The target was a nucleotidyltransferase from Cyanophyceae.

Target sequence: MATNRDAEAILDIVDAAQQIQRAVRALTLEAFQSDREKQAAVLYFYIIIGEATKRVSTELRSQFPDIPWRDMAGLRDIAAHQYDRVDLETIWIITQTSIPDLLTRLEPLLEPPEESQ

Starting minibinder: PISEENKDQVVRLFARRFPDADDEVLERFRRLLDRVDESSNSGWVLLRILRGIDEAPEGMSASEAVEQFSDLVRAAQ

Every structure and every effect on binding described here came from computational prediction, and none was measured.

## Mutant 1

The first mutant had arginine in place of the binder's Leu47, a helix 3 residue that lay against the target's Ile78 and Ile94. The predicted verdict was detrimental, so the starting design remained the template, the best design so far and the parent of the next mutant. The model could not place the mutant confidently, possibly because a charged group is costly to bury between isoleucines.

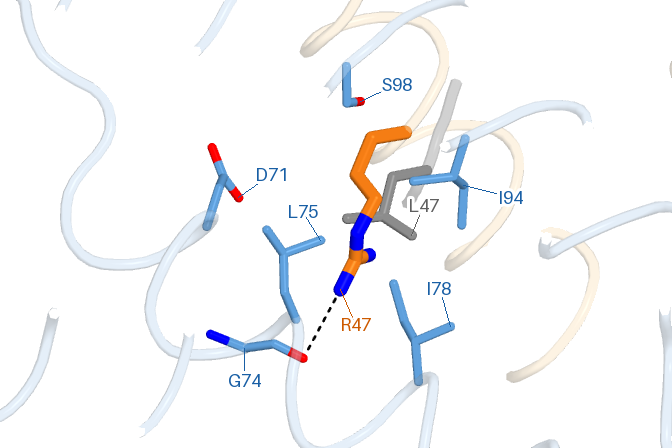
Arginine (orange) in place of Leu47 (gray), with target residues including Ile78 and Ile94 in blue. In every panel, a dashed line is a polar contact in that particular model; the discussion ignores those that don't recur across predictions.

## Mutant 2

This mutant combined isoleucine in place of Val10, alanine in place of Arg16 and phenylalanine in place of Arg51. On helix 1, Val10 had touched the target's Ile93 and Arg16 had formed a salt bridge with its Glu89; on helix 3, Arg51 had paired with target Asp77 and leaned on Ile78. The mutant was predicted to underperform the template badly. No reliable binding arrangement emerged, and the blame could not be divided among the mutations.

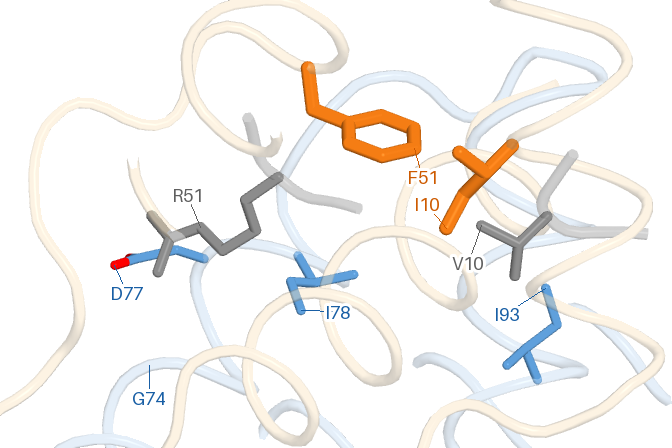
Phenylalanine 51 and isoleucine 10, overlaid on the template's pose, near target Asp77, Ile78 and Ile93.

## Mutant 3

Next came phenylalanine in place of Gln9, glutamine in place of Leu46 and phenylalanine in place of Asp54. Gln9 had hydrogen-bonded to target Glu89 and, like Leu46, touched target Ile93, while Asp54 had sat near the target's similarly charged Asp87. Per the model, binding moved sharply downward. The binder's placement was uncertain; disturbing two partners of Ile93 may have outweighed any relief of charge repulsion.

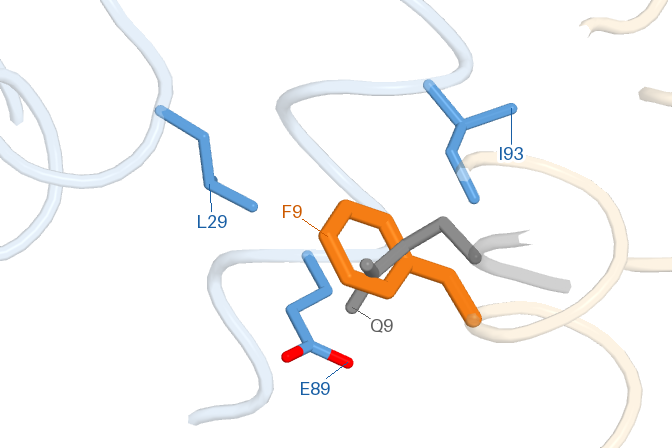
Phenylalanine in place of Gln9, with target Leu29, Glu89 and Ile93.

## Mutant 4

Arginine went in place of Glu55, a helix 3 residue with no lasting target contact. The computed binding call was essentially no change, and the template was kept. Arg55 hydrogen-bonded to target His81, but such bonds compete with water and may add little.

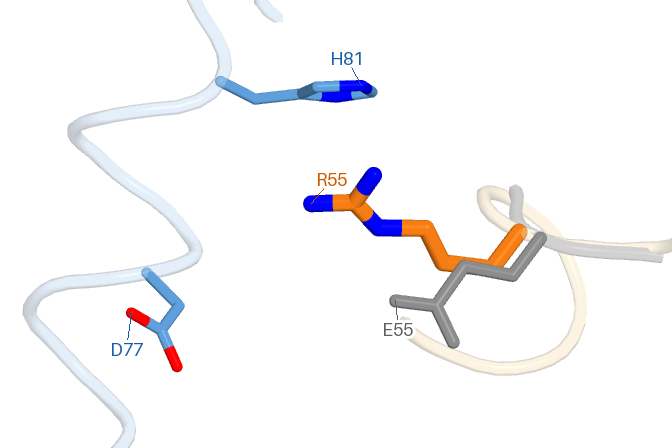
Arginine in place of Glu55, with target Asp77 and His81.

## Mutant 5

Lysine was put in place of Ser40, a loop residue joined to target Arg105 by a backbone hydrogen bond. Predicted affinity was roughly preserved, and the mutation was not adopted. Lys40 only grazed Arg105, and the binder's Leu46 lost contact with target Ile93, suggesting that neither interaction was essential.

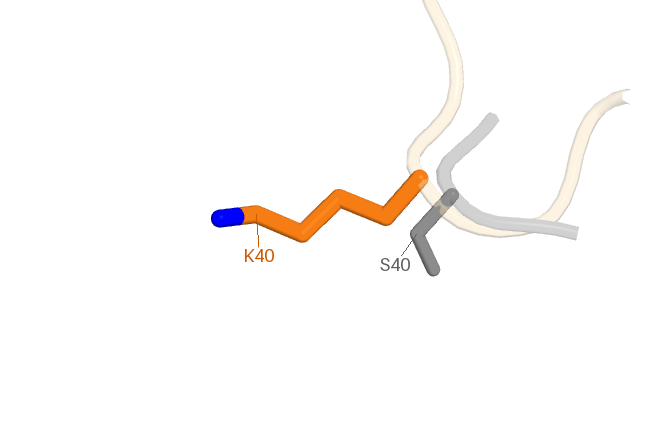
Lysine in place of Ser40, with no target residue near enough to draw.

## Mutant 6

This mutant carried alanine in place of Arg16, tryptophan in place of Leu47 and methionine in place of Arg51. The arginines had paired with target Glu89 and Asp77, and the leucine had met target Ile78 and Ile94. Modelled binding was greatly weakened relative to the template. There was no dependable complex to inspect; tryptophan may have been too bulky, though it was not tested alone.

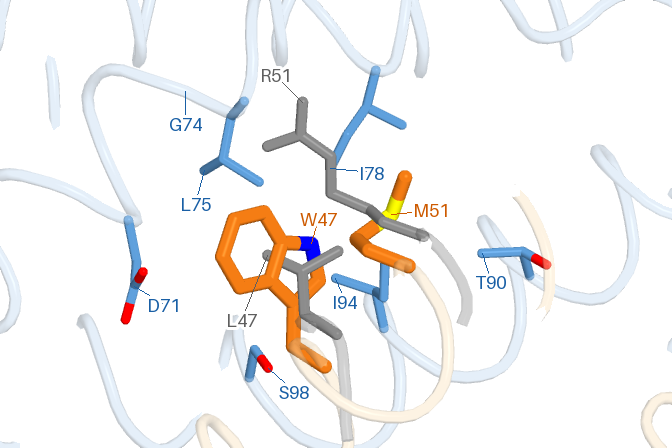
Tryptophan 47 and methionine 51, with target Leu75, Ile78 and Ile94.

## Mutant 7

Arginine was tried in place of Trp44. From helix 3, the tryptophan had contacted the target's Pro68, Asp71, Met72, Leu75, Ser98 and Leu102, and hydrogen-bonded to its Asp101. The model judged the mutation severely detrimental and found no convincing way to seat the binder. Arginine can donate hydrogen bonds, but probably could not replace a broad aromatic ring in this partly hydrophobic pocket.

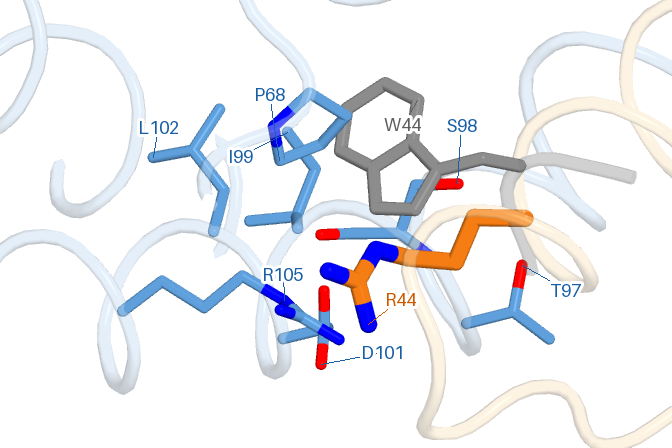
Arginine in place of Trp44, overlaid on the template's pose, near target Pro68, Asp101 and Leu102.

## Mutant 8

Here isoleucine stood in place of Val10, glutamate in place of Leu50 and serine in place of Arg51. Val10 had touched target Ile93; Leu50, target Thr90, Ile93 and Ile94; and Arg51, target Asp77 and Ile78. In the prediction, this binder fell far short of the template. Its position was unresolved. Bringing a carboxylate against the isoleucines was a plausible cause, although the other mutations could have contributed.

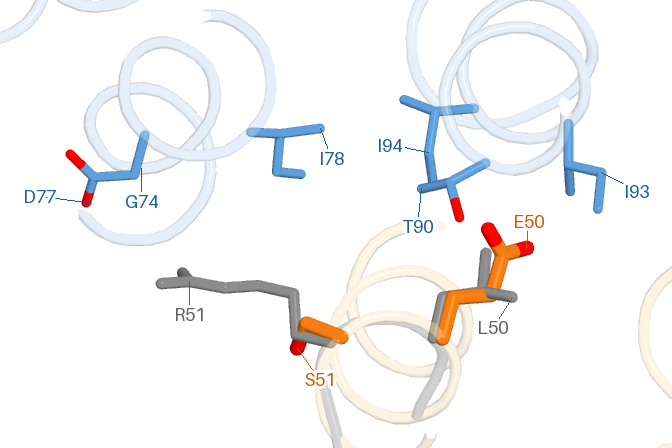
Glutamate 50 and serine 51, overlaid on the template's pose, near target Asp77, Ile78, Ile93 and Ile94.

## Mutant 9

The mutations were valine in place of Leu13, leucine in place of Arg51 and arginine in place of Glu55. Leu13, on helix 1, had rested on target Glu89, Arg51 had engaged target Asp77 and Ile78, and Glu55 had lacked a steady partner. Predicted binding moved upward, and this mutant became the template.

Val13 now touched target Asp87 and Glu89, Leu51 met target Asp71 and Ile78, and Arg55 brushed target Gly74 and Asp77. The binder's Trp44 exchanged packing against target Asp71, Leu75 and Ser98 for Asp101 and Arg105. The salt bridge from position 51 was apparently dispensable here. Arg55 had made little difference alone, so the other two mutations, or the combination, probably supplied the gain.

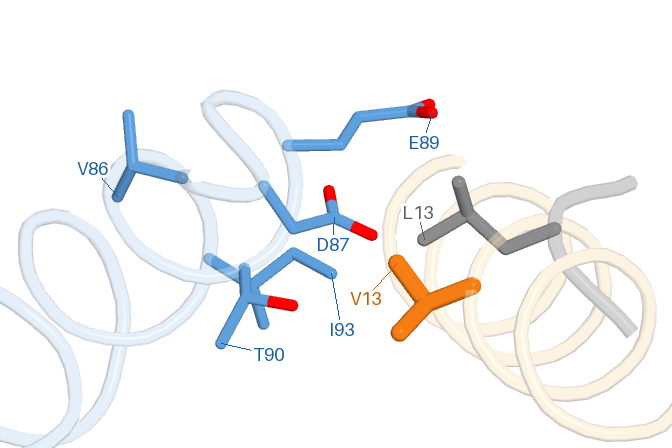
Valine in place of Leu13, with target Asp87, Glu89 and Thr90.

## Mutant 10

Glutamine went in place of Arg12, lysine in place of Asn41 and valine in place of Leu46. Arg12, on helix 1, had formed a salt bridge with target Glu89, the loop residue Asn41 had skimmed target Arg105, and Leu46 had lain against target Thr97. The computed call was a loss. All three new residues made only glancing contacts, so the missing salt bridge or the shorter reach of Val46 could have been responsible.

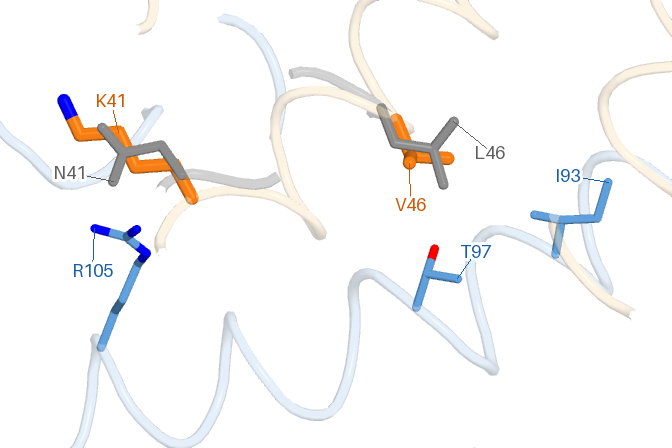
Valine 46 and lysine 41, with target Ile93, Thr97 and Arg105.

## Mutant 11

This mutant had tyrosine in place of Arg12, threonine in place of Val13 and phenylalanine in place of Leu50. Arg12 had paired with target Glu89, Val13 had touched target Asp87 and Glu89, and Leu50 had covered target Thr90 and Ile93. Expected affinity fell steeply. Tyr12 found no stable partner, Thr13 made only faint contacts, and Phe50 kept Thr90 but lost Ile93. Any of these losses might have mattered.

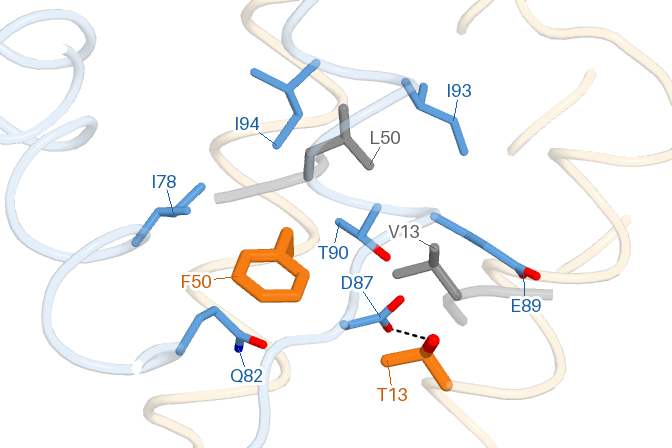
Phenylalanine 50 and threonine 13, with target Asp87, Glu89, Thr90 and Ile93.

## Mutant 12

Alanine was put in place of Val10, which had rested against target Ile93. Modelled binding improved, and the mutation entered the template. Ala10 hardly reached Ile93, but the binder's Leu46 regained contact with it, while its Gln9 came away from target Glu89. The smaller side chain may have let helix 3 settle more comfortably on the target.

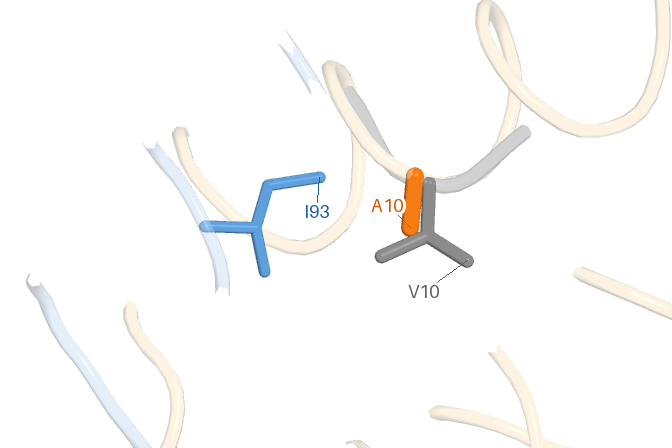
Alanine in place of Val10, with target Ile93.

## Mutant 13

Isoleucine went in place of Leu50, which in this template touched target Ile93. The predicted verdict was strongly detrimental. Ile50 reached target Thr90, Ile93 and Ile94, so the contacts did not explain the result. Isoleucine branches closer to the backbone than leucine and may have suited this helical site poorly.

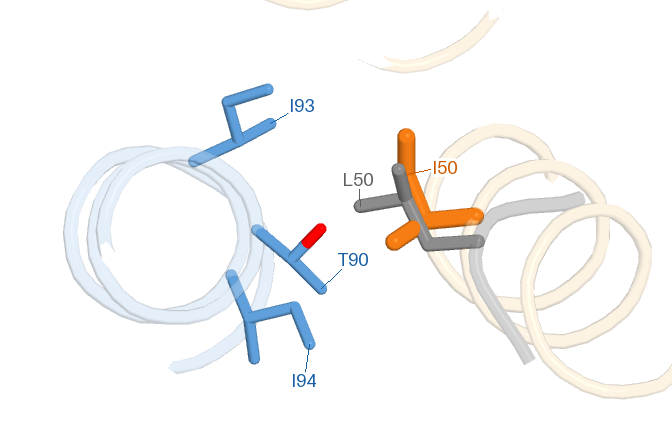
Isoleucine in place of Leu50, with target Thr90, Ile93 and Ile94.

## Mutant 14

Lysine was tried in place of Trp44, then nestled among the target's Pro68, Met72, Leu102 and Arg105 and hydrogen-bonded to its Asp101. This binder was predicted to trail the template by a wide margin. As with arginine, no trustworthy complex resulted, again suggesting that a flexible, charged chain could not stand in for the ring.

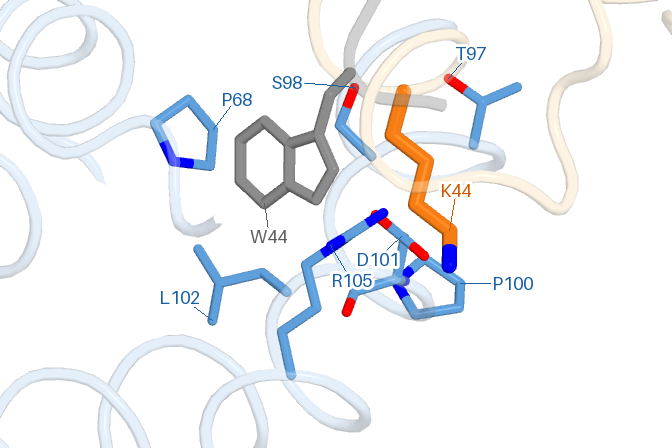
Lysine in place of Trp44, overlaid on the template's pose, near target Pro68, Asp101, Leu102 and Arg105.

## Mutant 15

Glutamate stood in place of Gln9, a helix 1 residue touching target Leu29 and Ile93. According to the model, binding moved downward. Glu9 kept both contacts but also lay against target Glu89. Since glutamate and glutamine are nearly alike in shape, repulsion between the negative charges was the likely reason.

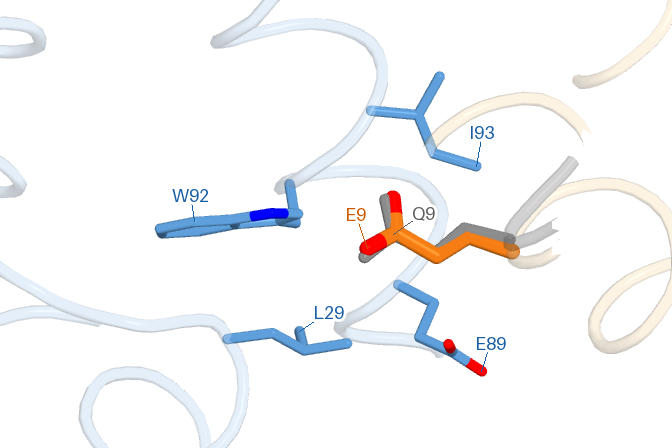
Glutamate in place of Gln9, with target Leu29, Glu89, Trp92 and Ile93.

## Mutant 16

Alanine went in place of Gly43, a helix 3 residue with a backbone hydrogen bond to target Ser98. The computed call was a gain, making this the new template. Ala43 kept the bond and added packing against target Thr97; the binder's Trp44 and Leu50 also regained target Leu75 and Ile94, respectively. The added methyl group probably filled a small gap and may have steadied the helix.

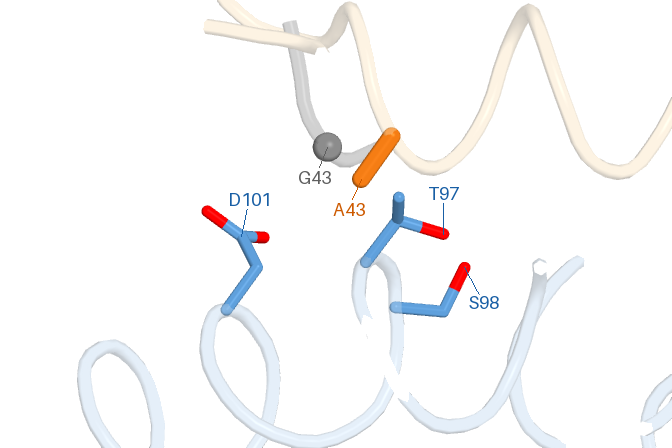
Alanine in place of Gly43, with target Thr97, Ser98 and Asp101.

## Mutant 17

Serine was put in place of Arg48, which had formed a salt bridge from helix 3 to target Asp71. Predicted affinity dropped. Short and uncharged, Ser48 scarcely reached Asp71, and the binder's Arg55 stopped packing against target Asp77. The charge pair at position 48 therefore seemed to contribute.

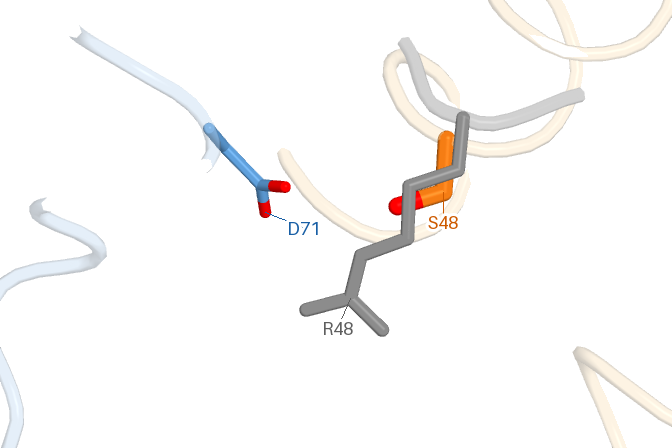
Serine in place of Arg48, with target Asp71.

## Mutant 18

Valine was tried in place of Asp54, a helix 3 residue that only brushed target His81. Modelled binding was about unchanged, and the template stood. Val54 made fuller contact with His81, but packing at this edge of the interface appeared to be worth little.

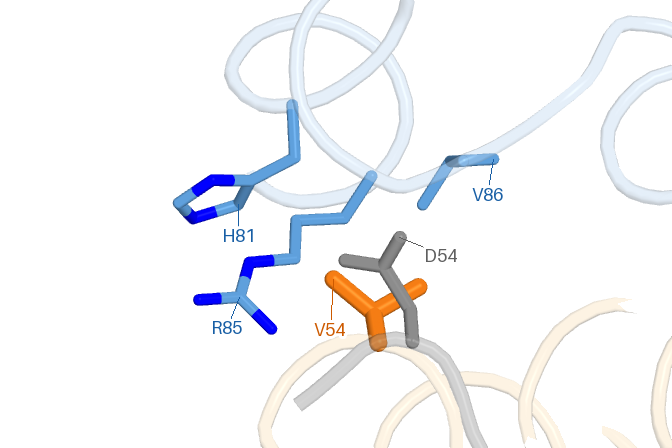
Valine in place of Asp54, with target His81, Arg85 and Val86.

## Mutant 19

This mutant combined lysine in place of Arg12, glutamine in place of Asn41 and leucine in place of Ala43. Arg12 had paired with target Glu89, Asn41 had hydrogen-bonded to target Arg105, and Ala43 had engaged target Thr97 and Ser98. The model's verdict was heavily detrimental.

Lys12 held no steady contact, and Gln41 bonded instead to the backbone of target Asp66. Leu43 kept alanine's contacts and added target Asp101, while the binder's Leu46 left target Ile93. The lost salt bridge and crowding by leucine were both possible causes, but neither was isolated.

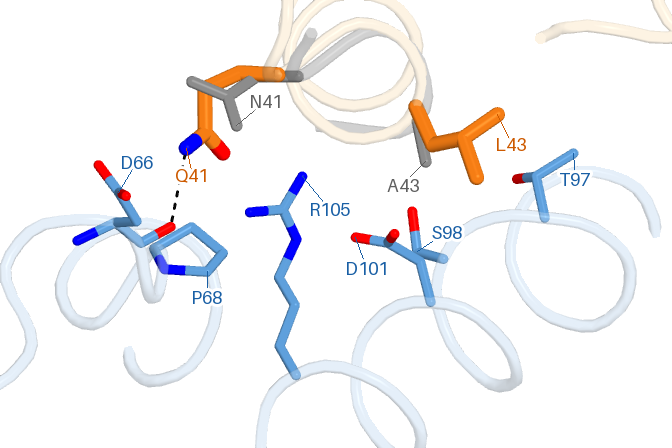
Leucine 43 and glutamine 41, with target Asp66, Thr97, Ser98, Asp101 and Arg105.

## The best design and what the target favored

Mutant 16 was the best design, predicted to bind far better than the start. It carried alanine in place of Val10, valine in place of Leu13, alanine in place of Gly43, leucine in place of Arg51 and arginine in place of Glu55.

Final sequence: PISEENKDQAVRVFARRFPDADDEVLERFRRLLDRVDESSNSAWVLLRILLGIDRAPEGMSASEAVEQFSDLVRAAQ

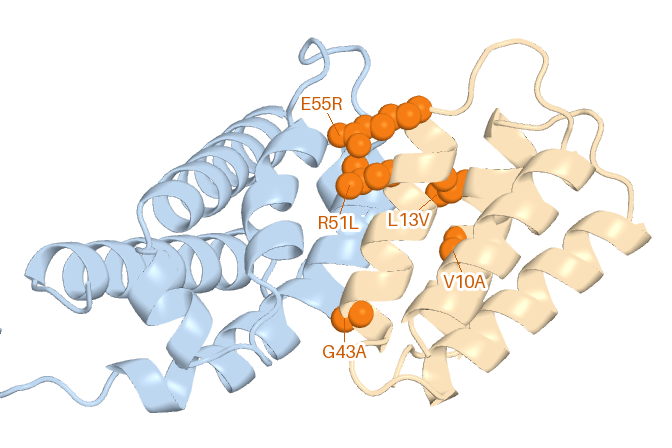
The final complex, with the target in pale blue, the binder in pale orange and the mutated side chains as orange spheres.

The predictions favored a hydrophobic face on the binder's helix 3: tryptophan at 44 among target Pro68, Met72, Leu75 and Leu102, and leucines at 47 and 50 over target Ile78, Ile93 and Ile94, flanked by leucines at 46 and 51. Fit seemed to matter more than bulk, since alanine was preferred to valine at 10 and to glycine at 43.

Around that core, the favored design met the target's acids with arginines: 48 with Asp71, 55 with Asp77, 12 with Glu89, and 16 with Asp87 and Glu89. Only Arg48 had its predicted value shown by a single mutation. Uncharged Gln9 and Val13 sat beside target Glu89, while extra contacts with target His81 brought little. The predictions argued against positive charges at 44 or 47, a negative charge at 9, a short polar residue at 48, and even so modest a change as isoleucine at 50.